# Nanobody Substitutions Against a TIGR02584 Family CRISPR-Associated Protein

Target, a TIGR02584 family CRISPR-associated protein from Piscirickettsiaceae: MAHVTNKPIKKILFSILGTSPQILTETVYALTQNDPKFIPDEIFVLTTGFGAEQCIRGLFQANGGWFNKLCQIYNLNSIAFSPKHVISIRNDQNEIIQDIRTPEDNRAVANQISRMIRDFTSDPHVDLHVSIAGGRKTMGFYAGYALSMFGRDQDQLSHVLV

Starting design, a nanobody (numbered sequentially along the chain, not by an antibody scheme): QVQLVESVGGLVQPGDSLRLSCAASGPYFSTWTFAWFRQVPGKEREFVSHIGFTGYARYADSVEGRFTISRDSAKRTVYLQMNTLAPEDTAAYYCAAETNRLGDPEDPESYDSWGQGTLVTVSS

The two are predicted to dock like this:
């Protein structure tokens, strides 16, 4: 039996993105405006190699970074989110996939999405919110399928910009 | 090109503590699931502990409360802190990683990378 602790609940936003990193800032803003609010404690992004470059450049670097500005404007200084949380999809040879083009690429994407969701939902002290607003439709399907296999009552999925 | 290298084990007395480390090389550490398994000659590998990329850990019943698995992404290292060691803990200890598979974290078949093992002997 797993060890039960009185650890506080950690709210995780897992965002599957394409090439438009602004969708992440829009998602975070929308979640903070919900009733009840979902203010992430930590954010993870899964995207292609090209998408990761766009995320790092737009969210953290260009003009001081869109995410940094969002946090300053809305006083969200406790969110753990940095370039190390922007995760590039890798194939079976552990090489970064720059763009999803082959059936093998899709299989690697599906496995990686599913593994990350499994690990999040294995932790009883995690409340998971998965966002598919910015990703390709196939990635949204894989995330939905993973939540059907591993999801719990506390886990959420959104596609608010679809 | 994933390589896992365990620290040197040792010979200890009952009740002692020992910390094993597993250094991971390769281009990507932070999303992998890691585990420790152990094996006594003539028996199958036995699950000891696993830790997901979120830091959440699970333990075999025989070690829960005595062993702690942890990970340090900056050092690219996984640890196994073994407290209150008993002769029954004598085994070869193996570090393992699930890098490209999806499986049961307690099943050795779920892990696609393995260290070479390190011997821990608890005197009787």
């Amino acid at each position: 039996m797993a060890h039960v602790t009185n650890k506080p609940i950690k709210k995780i936003l897992f965002s599957i993105l394409g090439t438009s990193p602004q969708i992440l800032t829009e998602t975070v803003y929308a979640l903070t405006q919900n009733d009840p609010k979902f203010i992430p404690d930590e954010i993870f992004v899964l995207t292609t190699g090209f998408g990761a470059e766009q995320c790092i450049r737009g969210l953290f670097q260009a003009n001081g970074g869109w995410f940094n500005k969002l946090c300053q404007i809305y006083n969200l200084n406790s969110i753990a989110f940095s370039p190390k949380h922007v995760i590039s999809i890798r194939n079976d040879q552990n090489e970064i996939i720059q763009d999803i083009r082959t059936p093998e690429d899709n299989r690697a994407v599906a496995n990686q999405i599913s593994r990350m969701i499994r690990d999040f939902t294995s932790d009883p002290h995690v409340d998971l919110h998965v966002s598919i607003a910015g990703g390709r439709k196939t990635m949204g399907f894989y995330a939905g399928y993973a939540l059907s296999m591993f999801g719990r009552d506390q886990d959420q999925l959104s596609h608010v910009l679809v | 090109q994933v390589q896992l290298v365990e620290s040197v084990g040792g010979l200890v007395q009952p009740g002692d503590s020992l910390r094993l480390s597993c250094a991971a090389s390769g281009p990507y550490f932070s999303t992998w699931t890691f585990a420790w398994f152990r094996q006594v000659p003539g028996k199958e590998r036995e699950f000891v502990s696993h830790i997901g990329f979120t830091g959440y850990a699970r333990y075999a019943d025989s070690v829960e409360g005595r062993f702690t698995i942890s990970r340090d992404s900056a050092k690219r290292t996984v640890y196994l802190q073994m407290n209150t060691l008993a002769p029954e803990d004598t085994a070869a200890y193996y570090c393992a990683a699930e890098t490209n598979r999806l499986g049961d974290p307690e099943d050795p078949e779920s892990y696609d990378s393995w260290g070479q093992g390190t011997l821990v002997t608890v005197s009787s």

Every structure and every verdict below is computed from a modelled interface; nothing here has been measured.

## Trial 1: p.Thr33Val

The substitution p.Thr33Val, in CDR1, is predicted to be strongly deleterious, and the starting design remains the incumbent. In the incumbent, the binder's Thr33 forms hydrogen bonds to Arg118 and Asp119 on a target helix. Valine is close to threonine in size but has no hydroxyl group, so it cannot replace those bonds through its side chain. That loss is a plausible reason for the result, though the model does not place the variant with confidence and its new contacts cannot be read.

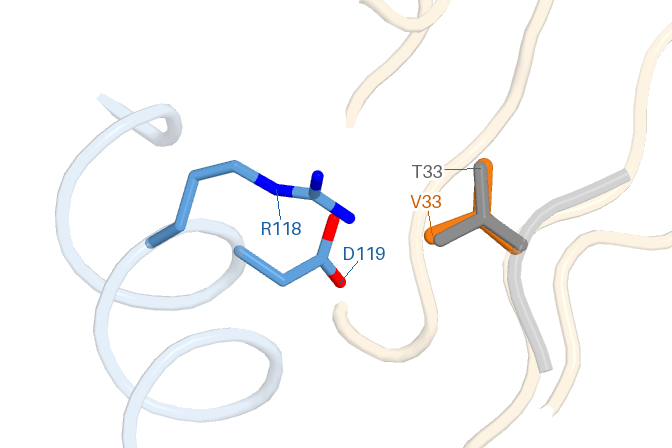
Close-up of p.Thr33Val, with the old side chain in gray, the new one in orange and target residues Arg118 and Asp119 in blue. The close-ups each come from a single predicted structure, whose polar contacts are dashed; the text counts only contacts that most of the models share.

## Trial 2: p.Tyr56Lys

In CDR2, p.Tyr56Lys is predicted to destabilize the complex strongly, so the incumbent is unchanged. The binder's Tyr56 lies against the target's Ser122, Asp123 and Pro124, where a helix gives way to a loop. Lysine brings a positive charge that might be expected to suit Asp123, but it gives up the aromatic ring. The likely inference is that the ring matters more here than the charge. The variant has no reliable modelled placement, so this rests on the contacts of the old residue alone.

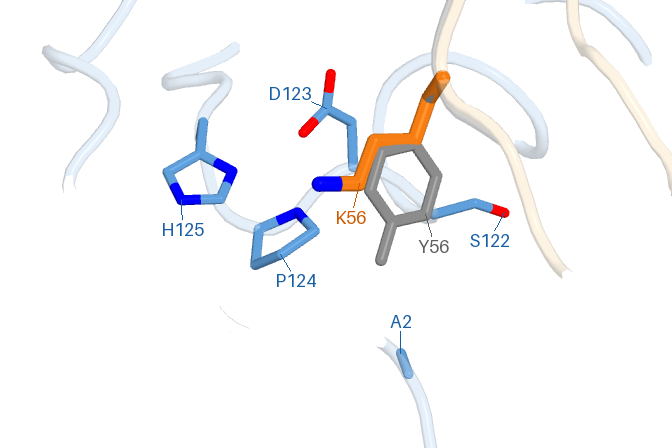
Close-up of p.Tyr56Lys, the variant laid onto the earlier design's pose, with target residues Ala2, Ser122, Asp123, Pro124 and His125.

## Trial 3: p.Arg101Leu

The CDR3 substitution p.Arg101Leu is predicted to be strongly deleterious and is not carried forward. Before the change, the only listed contact of the binder's Arg101 is a hydrogen bond from its backbone to the target's Arg115. Leucine removes a positive charge and puts a nonpolar side chain in its place, which may be what the position does not tolerate. The contacts do not show why, because the incumbent's arginine side chain has no listed partner and the variant is not confidently placed.

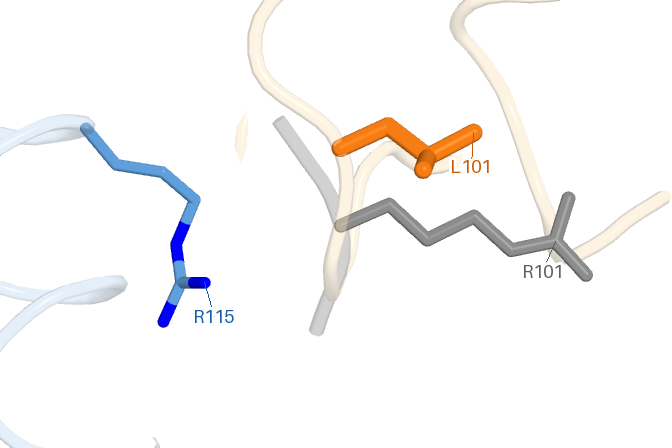
Close-up of p.Arg101Leu, with target residue Arg115.

## Trial 4: p.Phe53Met

The CDR2 substitution p.Phe53Met is predicted to be beneficial, and the design carrying it becomes the incumbent. The binder's Phe53 sits against the target's Phe44, Met116, Asp119 and Phe120, a largely nonpolar patch. Met53 keeps all four neighbours and adds a hydrogen bond from its own backbone to Asp119. Nearby, the binder's Thr54 gains a hydrogen bond and packing with the target's Asp123, and Pro105 comes to rest on Arg118. A flexible nonpolar side chain probably fits this patch while letting the surrounding loop settle closer.

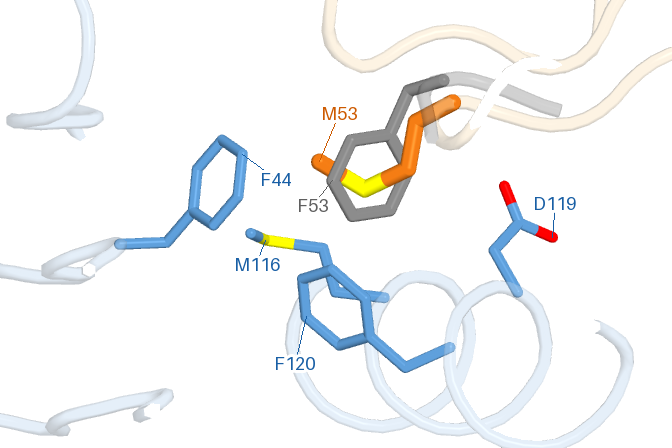
Close-up of p.Phe53Met, with target residues Phe44, Met116, Asp119 and Phe120.

## Trial 5: p.Thr31Gly

With p.Thr31Gly, in CDR1, the complex is predicted to be about as stable as before; the substitution is neutral and the incumbent stays. The binder's Thr31 touches the target's Ile87, a strand residue. Glycine gives up that contact, and its backbone instead hydrogen-bonds to Arg115. Elsewhere, the binder's Tyr28 reaches Ile96 and Thr54 reaches Val126, while Thr33 loses its hydrogen bonds to Arg118 and Asp119 and Met53 loses Phe44. The gains and losses may simply offset one another. Notably, the loss of the Thr33 bonds is tolerated here, so those bonds may not be the whole explanation for trial 1.

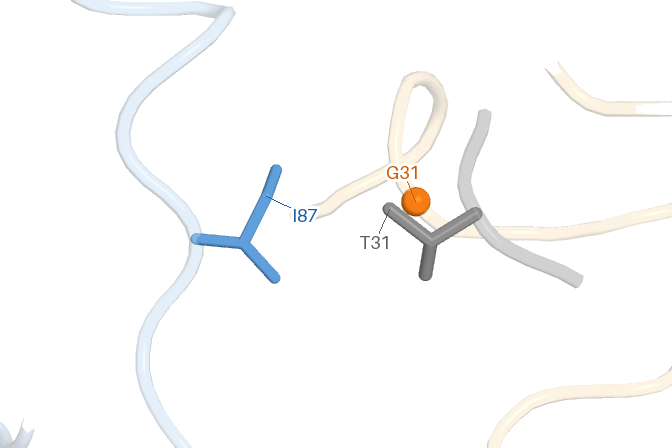
Close-up of p.Thr31Gly, with target residue Ile87.

## Trial 6: p.Glu98Lys

The substitution p.Glu98Lys, at the start of the binder's CDR3 contacts, is predicted to be strongly deleterious, leaving the incumbent in place. Glu98 packs against the target's Arg115 and forms a salt bridge with Arg118. Lys98 keeps only a marginal contact with Arg115. The binder also loses the hydrogen bond from Thr33 to Arg118, the backbone bond from Arg101 to Arg115, and the packing of Pro105 on Arg118. Charge offers a direct inference: a negative side chain that suits two arginines becomes a positive one that they should repel.

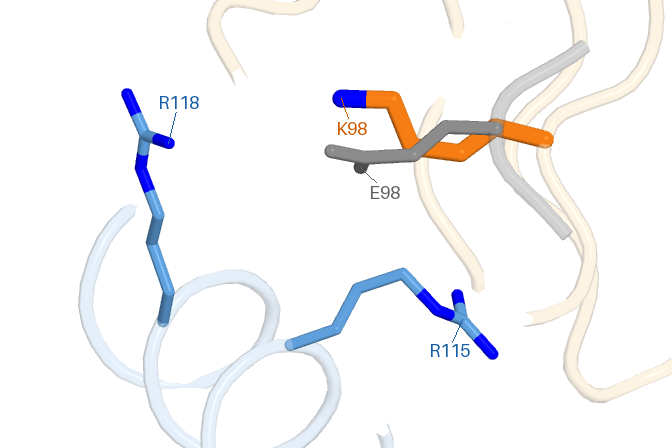
Close-up of p.Glu98Lys, with target residues Arg115 and Arg118.

## Trial 7: p.Arg58Gln and p.Gly103Tyr

Made together, p.Arg58Gln in CDR2 and p.Gly103Tyr in CDR3 are predicted to destabilize the complex strongly, and neither is carried forward. In the incumbent, the side chain of the binder's Arg58 hydrogen-bonds to the backbone of the target's Ser122, while the backbone of Gly103 hydrogen-bonds to Arg118. Glutamine is polar but shorter and uncharged; tyrosine introduces a large side chain where glycine has none. Either change could be responsible. The model gives no dependable position for the variant, so the pair cannot be separated here.

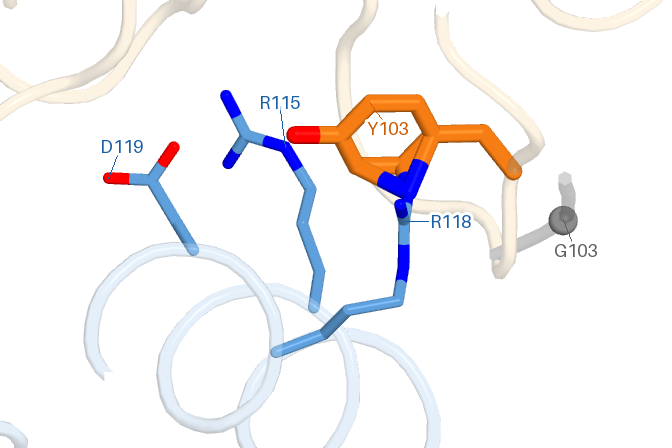
Close-up of p.Gly103Tyr, with target residues Arg115, Arg118 and Asp119.

## Trial 8: p.Gly103Arg

On its own, p.Gly103Arg in CDR3 is predicted to be deleterious, and the incumbent is retained. The backbone hydrogen bond from position 103 to the target's Arg118 survives the change. The binder also gains a backbone bond from Thr31 to Arg115 and packing of Leu102 on Phe150. Against this, Thr33 loses its hydrogen bond to Arg118 and Arg101 loses its backbone bond to Arg115. A plausible inference is that adding a side chain where glycine has none disturbs the neighbouring contacts, even though the position's own bond holds.

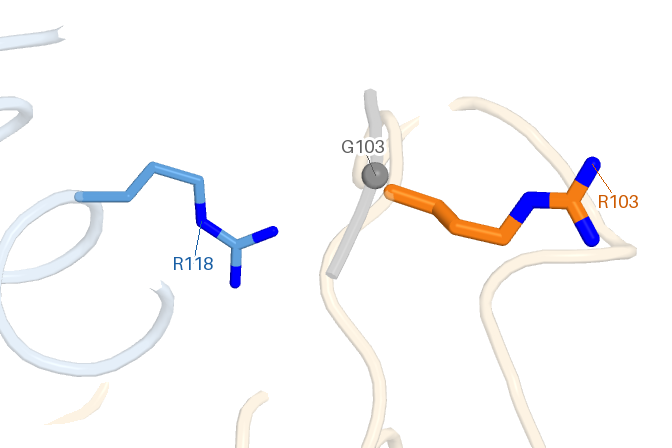
Close-up of p.Gly103Arg, with target residue Arg118.

## Trial 9: p.Arg101Glu

At the binder's position 101, p.Arg101Glu is predicted to be deleterious, so the arginine of the incumbent stays. Its backbone hydrogen bond to the target's Arg115 disappears, leaving Glu101 with only slight contact to Asn111 and Arg115. Tyr28 gains Ile87 and Leu102 gains Phe150, but Asn100 loses its hydrogen bond to the backbone of Asn91, and Pro105 moves off Arg118. A negative charge might be expected to suit Arg115, so the local contacts do not readily explain the result. It does agree with trial 3 in that removing the positive charge at this position is unfavorable.

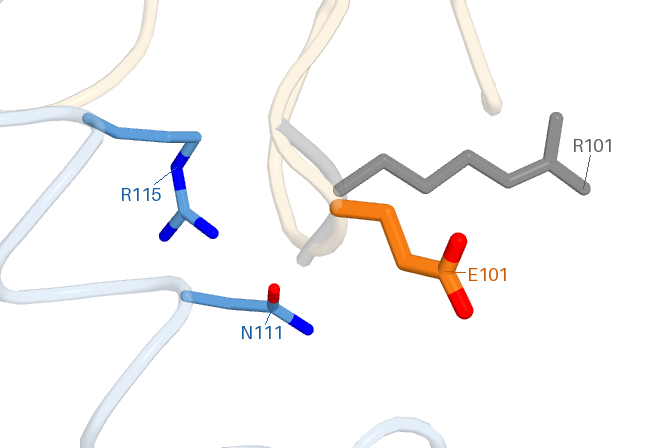
Close-up of p.Arg101Glu, with target residues Asn111 and Arg115.

## Trial 10: p.Arg101Lys

The substitution p.Arg101Lys is predicted to be neutral, and the incumbent is kept. Lys101 loses the backbone hydrogen bond to the target's Arg115 and retains only a faint contact with that residue. The variant nevertheless holds its rank, which suggests that this backbone bond is not decisive. What lysine shares with arginine is a positive charge, so the charge may be what the position needs, although no listed contact shows a target partner for it.

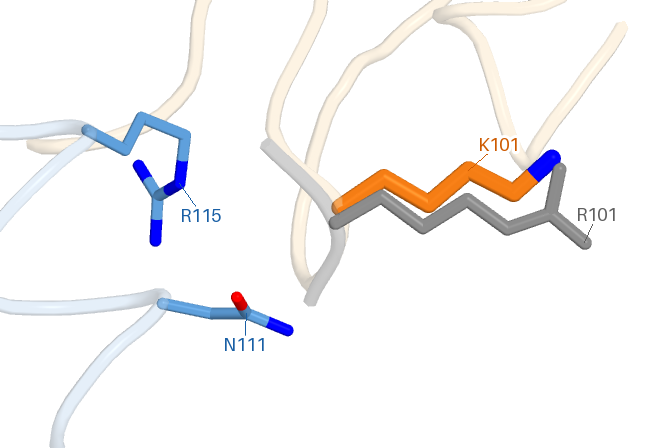
Close-up of p.Arg101Lys, with target residues Asn111 and Arg115.

## Trial 11: p.Asn100Asp

In CDR3, p.Asn100Asp is predicted to be deleterious and is set aside. The side chain of the binder's Asn100 hydrogen-bonds to the backbone of Asn91 in a target loop. Asp100 loses that bond and lies against the target's Asp92, which carries the same negative charge. It does gain a backbone hydrogen bond to Asn111, and Leu102 gains packing on Phe150, but these additions do not rescue the prediction. Repulsion between the two aspartates is the likely reason.

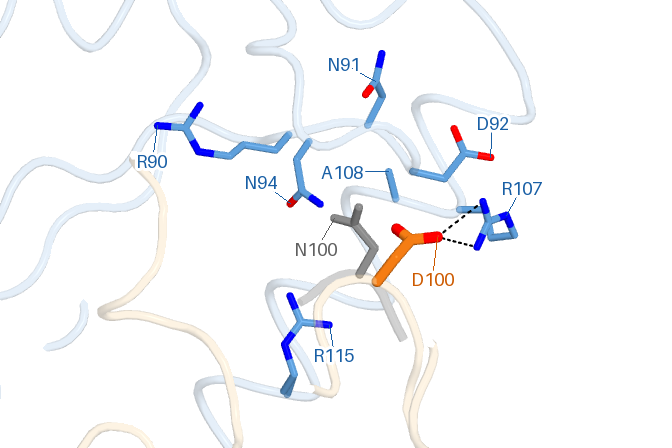
Close-up of p.Asn100Asp, with target residues Arg90, Asn91, Asp92, Asn94, Arg107, Ala108 and Arg115.

## Trial 12: p.Gly103Ala

The small change p.Gly103Ala is predicted to be strongly deleterious, and the incumbent keeps its glycine. As with arginine in trial 8, the backbone hydrogen bond to the target's Arg118 remains and Thr31 gains a backbone bond to Arg115. The binder's Thr33 loses its bonds to both Arg118 and Asp119, however, and Arg101 loses its backbone bond to Arg115. The position seems to disfavor even a minimal side chain. Size alone does not order the results, since alanine fares worse than the much larger arginine, and the contacts do not explain that difference.

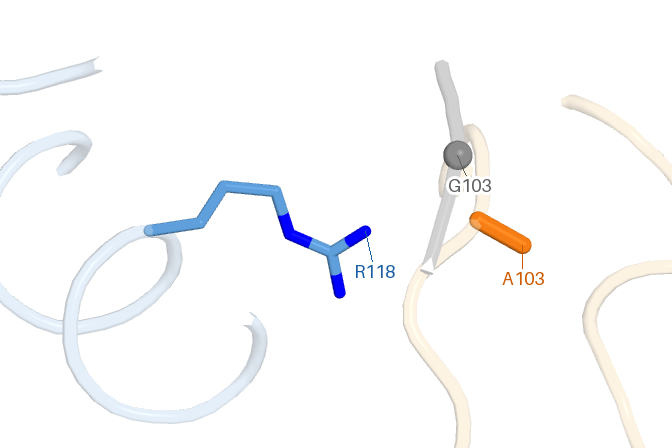
Close-up of p.Gly103Ala, with target residue Arg118.

## Trial 13: p.Leu102Phe

The CDR3 substitution p.Leu102Phe is predicted to stabilize the complex, and its design becomes the new incumbent. The binder's Leu102 packs on the target's Ser114, Arg115 and Arg118, all on one helix. Phe102 keeps these neighbours and extends to Asn111, Met149 and Phe150. The larger aromatic side chain probably covers more of the surface, with Met149 and Phe150 offering it nonpolar partners.

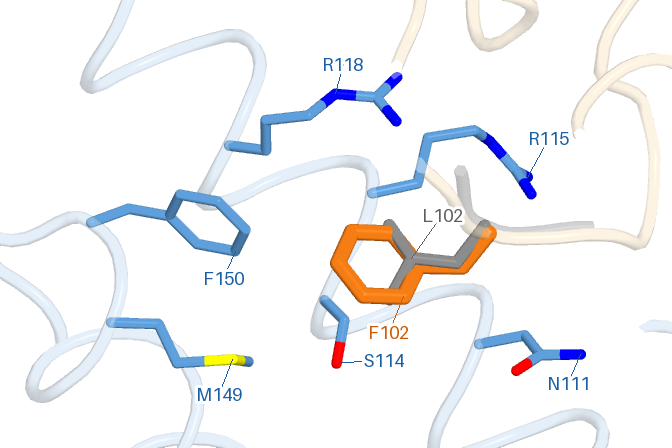
Close-up of p.Leu102Phe, with target residues Asn111, Ser114, Arg115, Arg118, Met149 and Phe150.

## Trial 14: p.Asn100Leu

Returning to position 100, p.Asn100Leu is predicted to be neutral, and the incumbent stands. Here the binder's Asn100 hydrogen-bonds to the target's Asp92, and its backbone bonds to Asn111. Leu100 loses the bond to Asp92 but packs on Arg90 and Asp92, and the backbone bond to Asn111 remains. Packing may compensate for the lost polar contact. Unlike the aspartate of trial 11, leucine brings no negative charge towards Asp92, which fits the milder outcome.

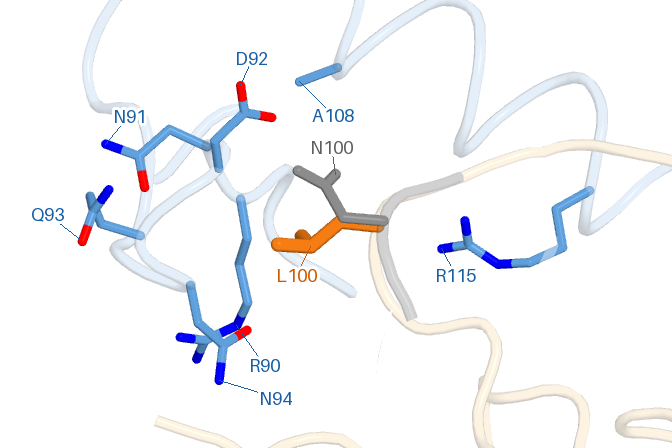
Close-up of p.Asn100Leu, with target residues Arg90, Asn91, Asp92, Gln93, Asn94, Ala108 and Arg115.

## Trial 15: p.Met53Pro

The CDR2 substitution p.Met53Pro is predicted to be strongly deleterious, so Met53 remains in the incumbent. That methionine contacts the target's Phe44, Met116, Asp119 and Phe120 and hydrogen-bonds to Asp119 through its backbone. With proline, the binder is modelled in a different pose, and Pro53 touches only Arg115. Proline is compact and rigid, and so is probably a poor substitute for methionine's long, flexible side chain. Because the whole pose shifts, the effect cannot be assigned to any single lost contact.

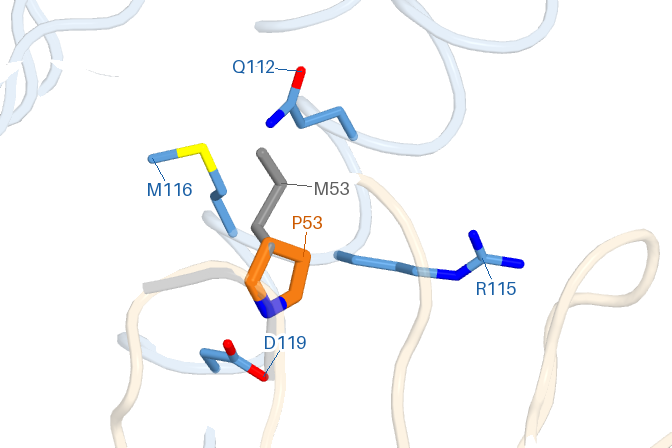
Close-up of p.Met53Pro, the old binder laid onto the new pose, with target residues Gln112, Arg115, Met116 and Asp119.

## Trial 16: p.Tyr28Asp and p.Arg58Tyr

Together, p.Tyr28Asp in CDR1 and p.Arg58Tyr in CDR2 are predicted to be beneficial, and the design with both becomes the incumbent. The binder's Tyr28 packs on the target's Arg90; Asp28 still does so and adds a salt bridge, a natural match of opposite charges. At position 58, the arginine side chain hydrogen-bonds to the backbone of Ser122. Tyr58 preserves that bond and also packs on Ser122. Both changes look favorable in their contacts, but no variant separates them, so the predicted gain belongs to the pair.

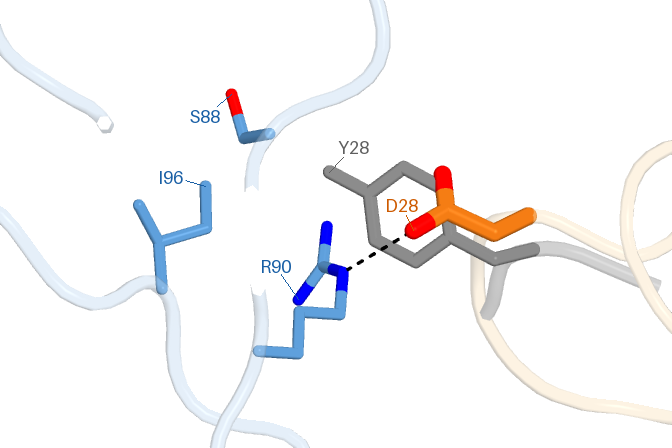
Close-up of p.Tyr28Asp, with target residues Ser88, Arg90 and Ile96.

## Trial 17: p.Met53Leu

At position 53 again, p.Met53Leu is predicted to be deleterious, and the incumbent is not replaced. Met53 packs on the target's Phe44, Met116 and Phe120, with a backbone hydrogen bond to Asp119. Leu53 keeps the backbone bond, Met116 and Phe120, and adds packing on Asp119, but loses Phe44. Leucine is also nonpolar, so nonpolar character alone does not seem to be enough; its shorter, branched shape may fit the patch less well. The difference in contacts is small and only partly accounts for the outcome.

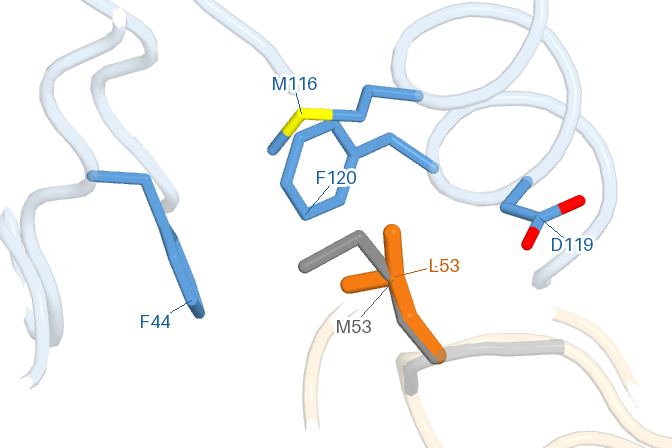
Close-up of p.Met53Leu, with target residues Phe44, Met116, Asp119 and Phe120.

## Trial 18: p.Arg101Phe

The substitution p.Arg101Phe is predicted to destabilize the complex strongly, and the incumbent is unchanged. Phe101 retains the backbone hydrogen bond to the target's Arg115, so loss of that bond cannot be the cause. The binder's Tyr58, some way off in CDR2, loses both its hydrogen bond to the backbone of Ser122 and its packing there. As with leucine and glutamate, the positive charge at position 101 is gone, which is the most consistent inference across the variants.

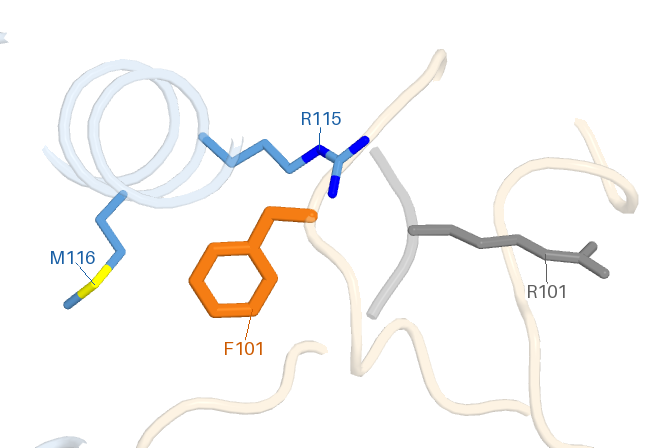
Close-up of p.Arg101Phe, the old binder laid onto the new pose, with target residues Arg115 and Met116.

## The Best Design

The best design is the incumbent set in trial 16. It differs from the start by p.Tyr28Asp, p.Phe53Met, p.Arg58Tyr and p.Leu102Phe, and is predicted to be strongly beneficial relative to it, with a confidently modelled interface.

Best design: QVQLVESVGGLVQPGDSLRLSCAASGPDFSTWTFAWFRQVPGKEREFVSHIGMTGYAYYADSVEGRFTISRDSAKRTVYLQMNTLAPEDTAAYYCAAETNRFGDPEDPESYDSWGQGTLVTVSS

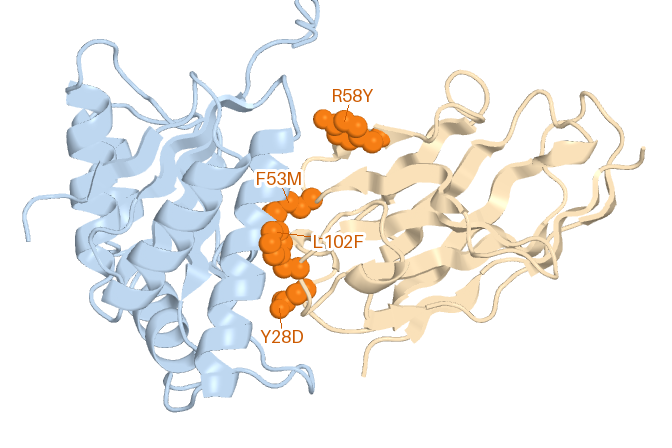
The whole final complex, with the target in pale blue, the binder in pale orange and the side chains that differ from the start as orange spheres.

## What This Target Wants From a Binder

The predictions favor a binder that matches the charges of the target's helix around Arg115 and Arg118 while filling the nonpolar patches beside it. At binder position 98, a negative side chain suits these arginines, and a positive one is to be avoided. Position 102 favors a large aromatic side chain, which reaches past the helix to Phe150.

Position 53 favors methionine. Phenylalanine and leucine are both predicted to be less favorable despite similar contacts, and proline is much worse. Position 56 appears to need its aromatic ring beside Asp123 and Pro124, although lysine is the only alternative tried.

Position 101 favors a positive charge: lysine matches arginine, whereas leucine, glutamate and phenylalanine all fare worse. The reason is not visible in the contacts. Position 103 is best left as glycine, since alanine and arginine are each unfavorable alone, and tyrosine fails in a pair. At position 100, asparagine and leucine rank alike, but a negative charge near the target's Asp92 should be avoided.

In CDR1, threonine is favored over valine at position 33, probably for its hydrogen bonds, while position 31 tolerates glycine. Aspartate at 28, facing Arg90, and tyrosine at 58, against Ser122, are favored as a pair; their separate contributions remain unknown.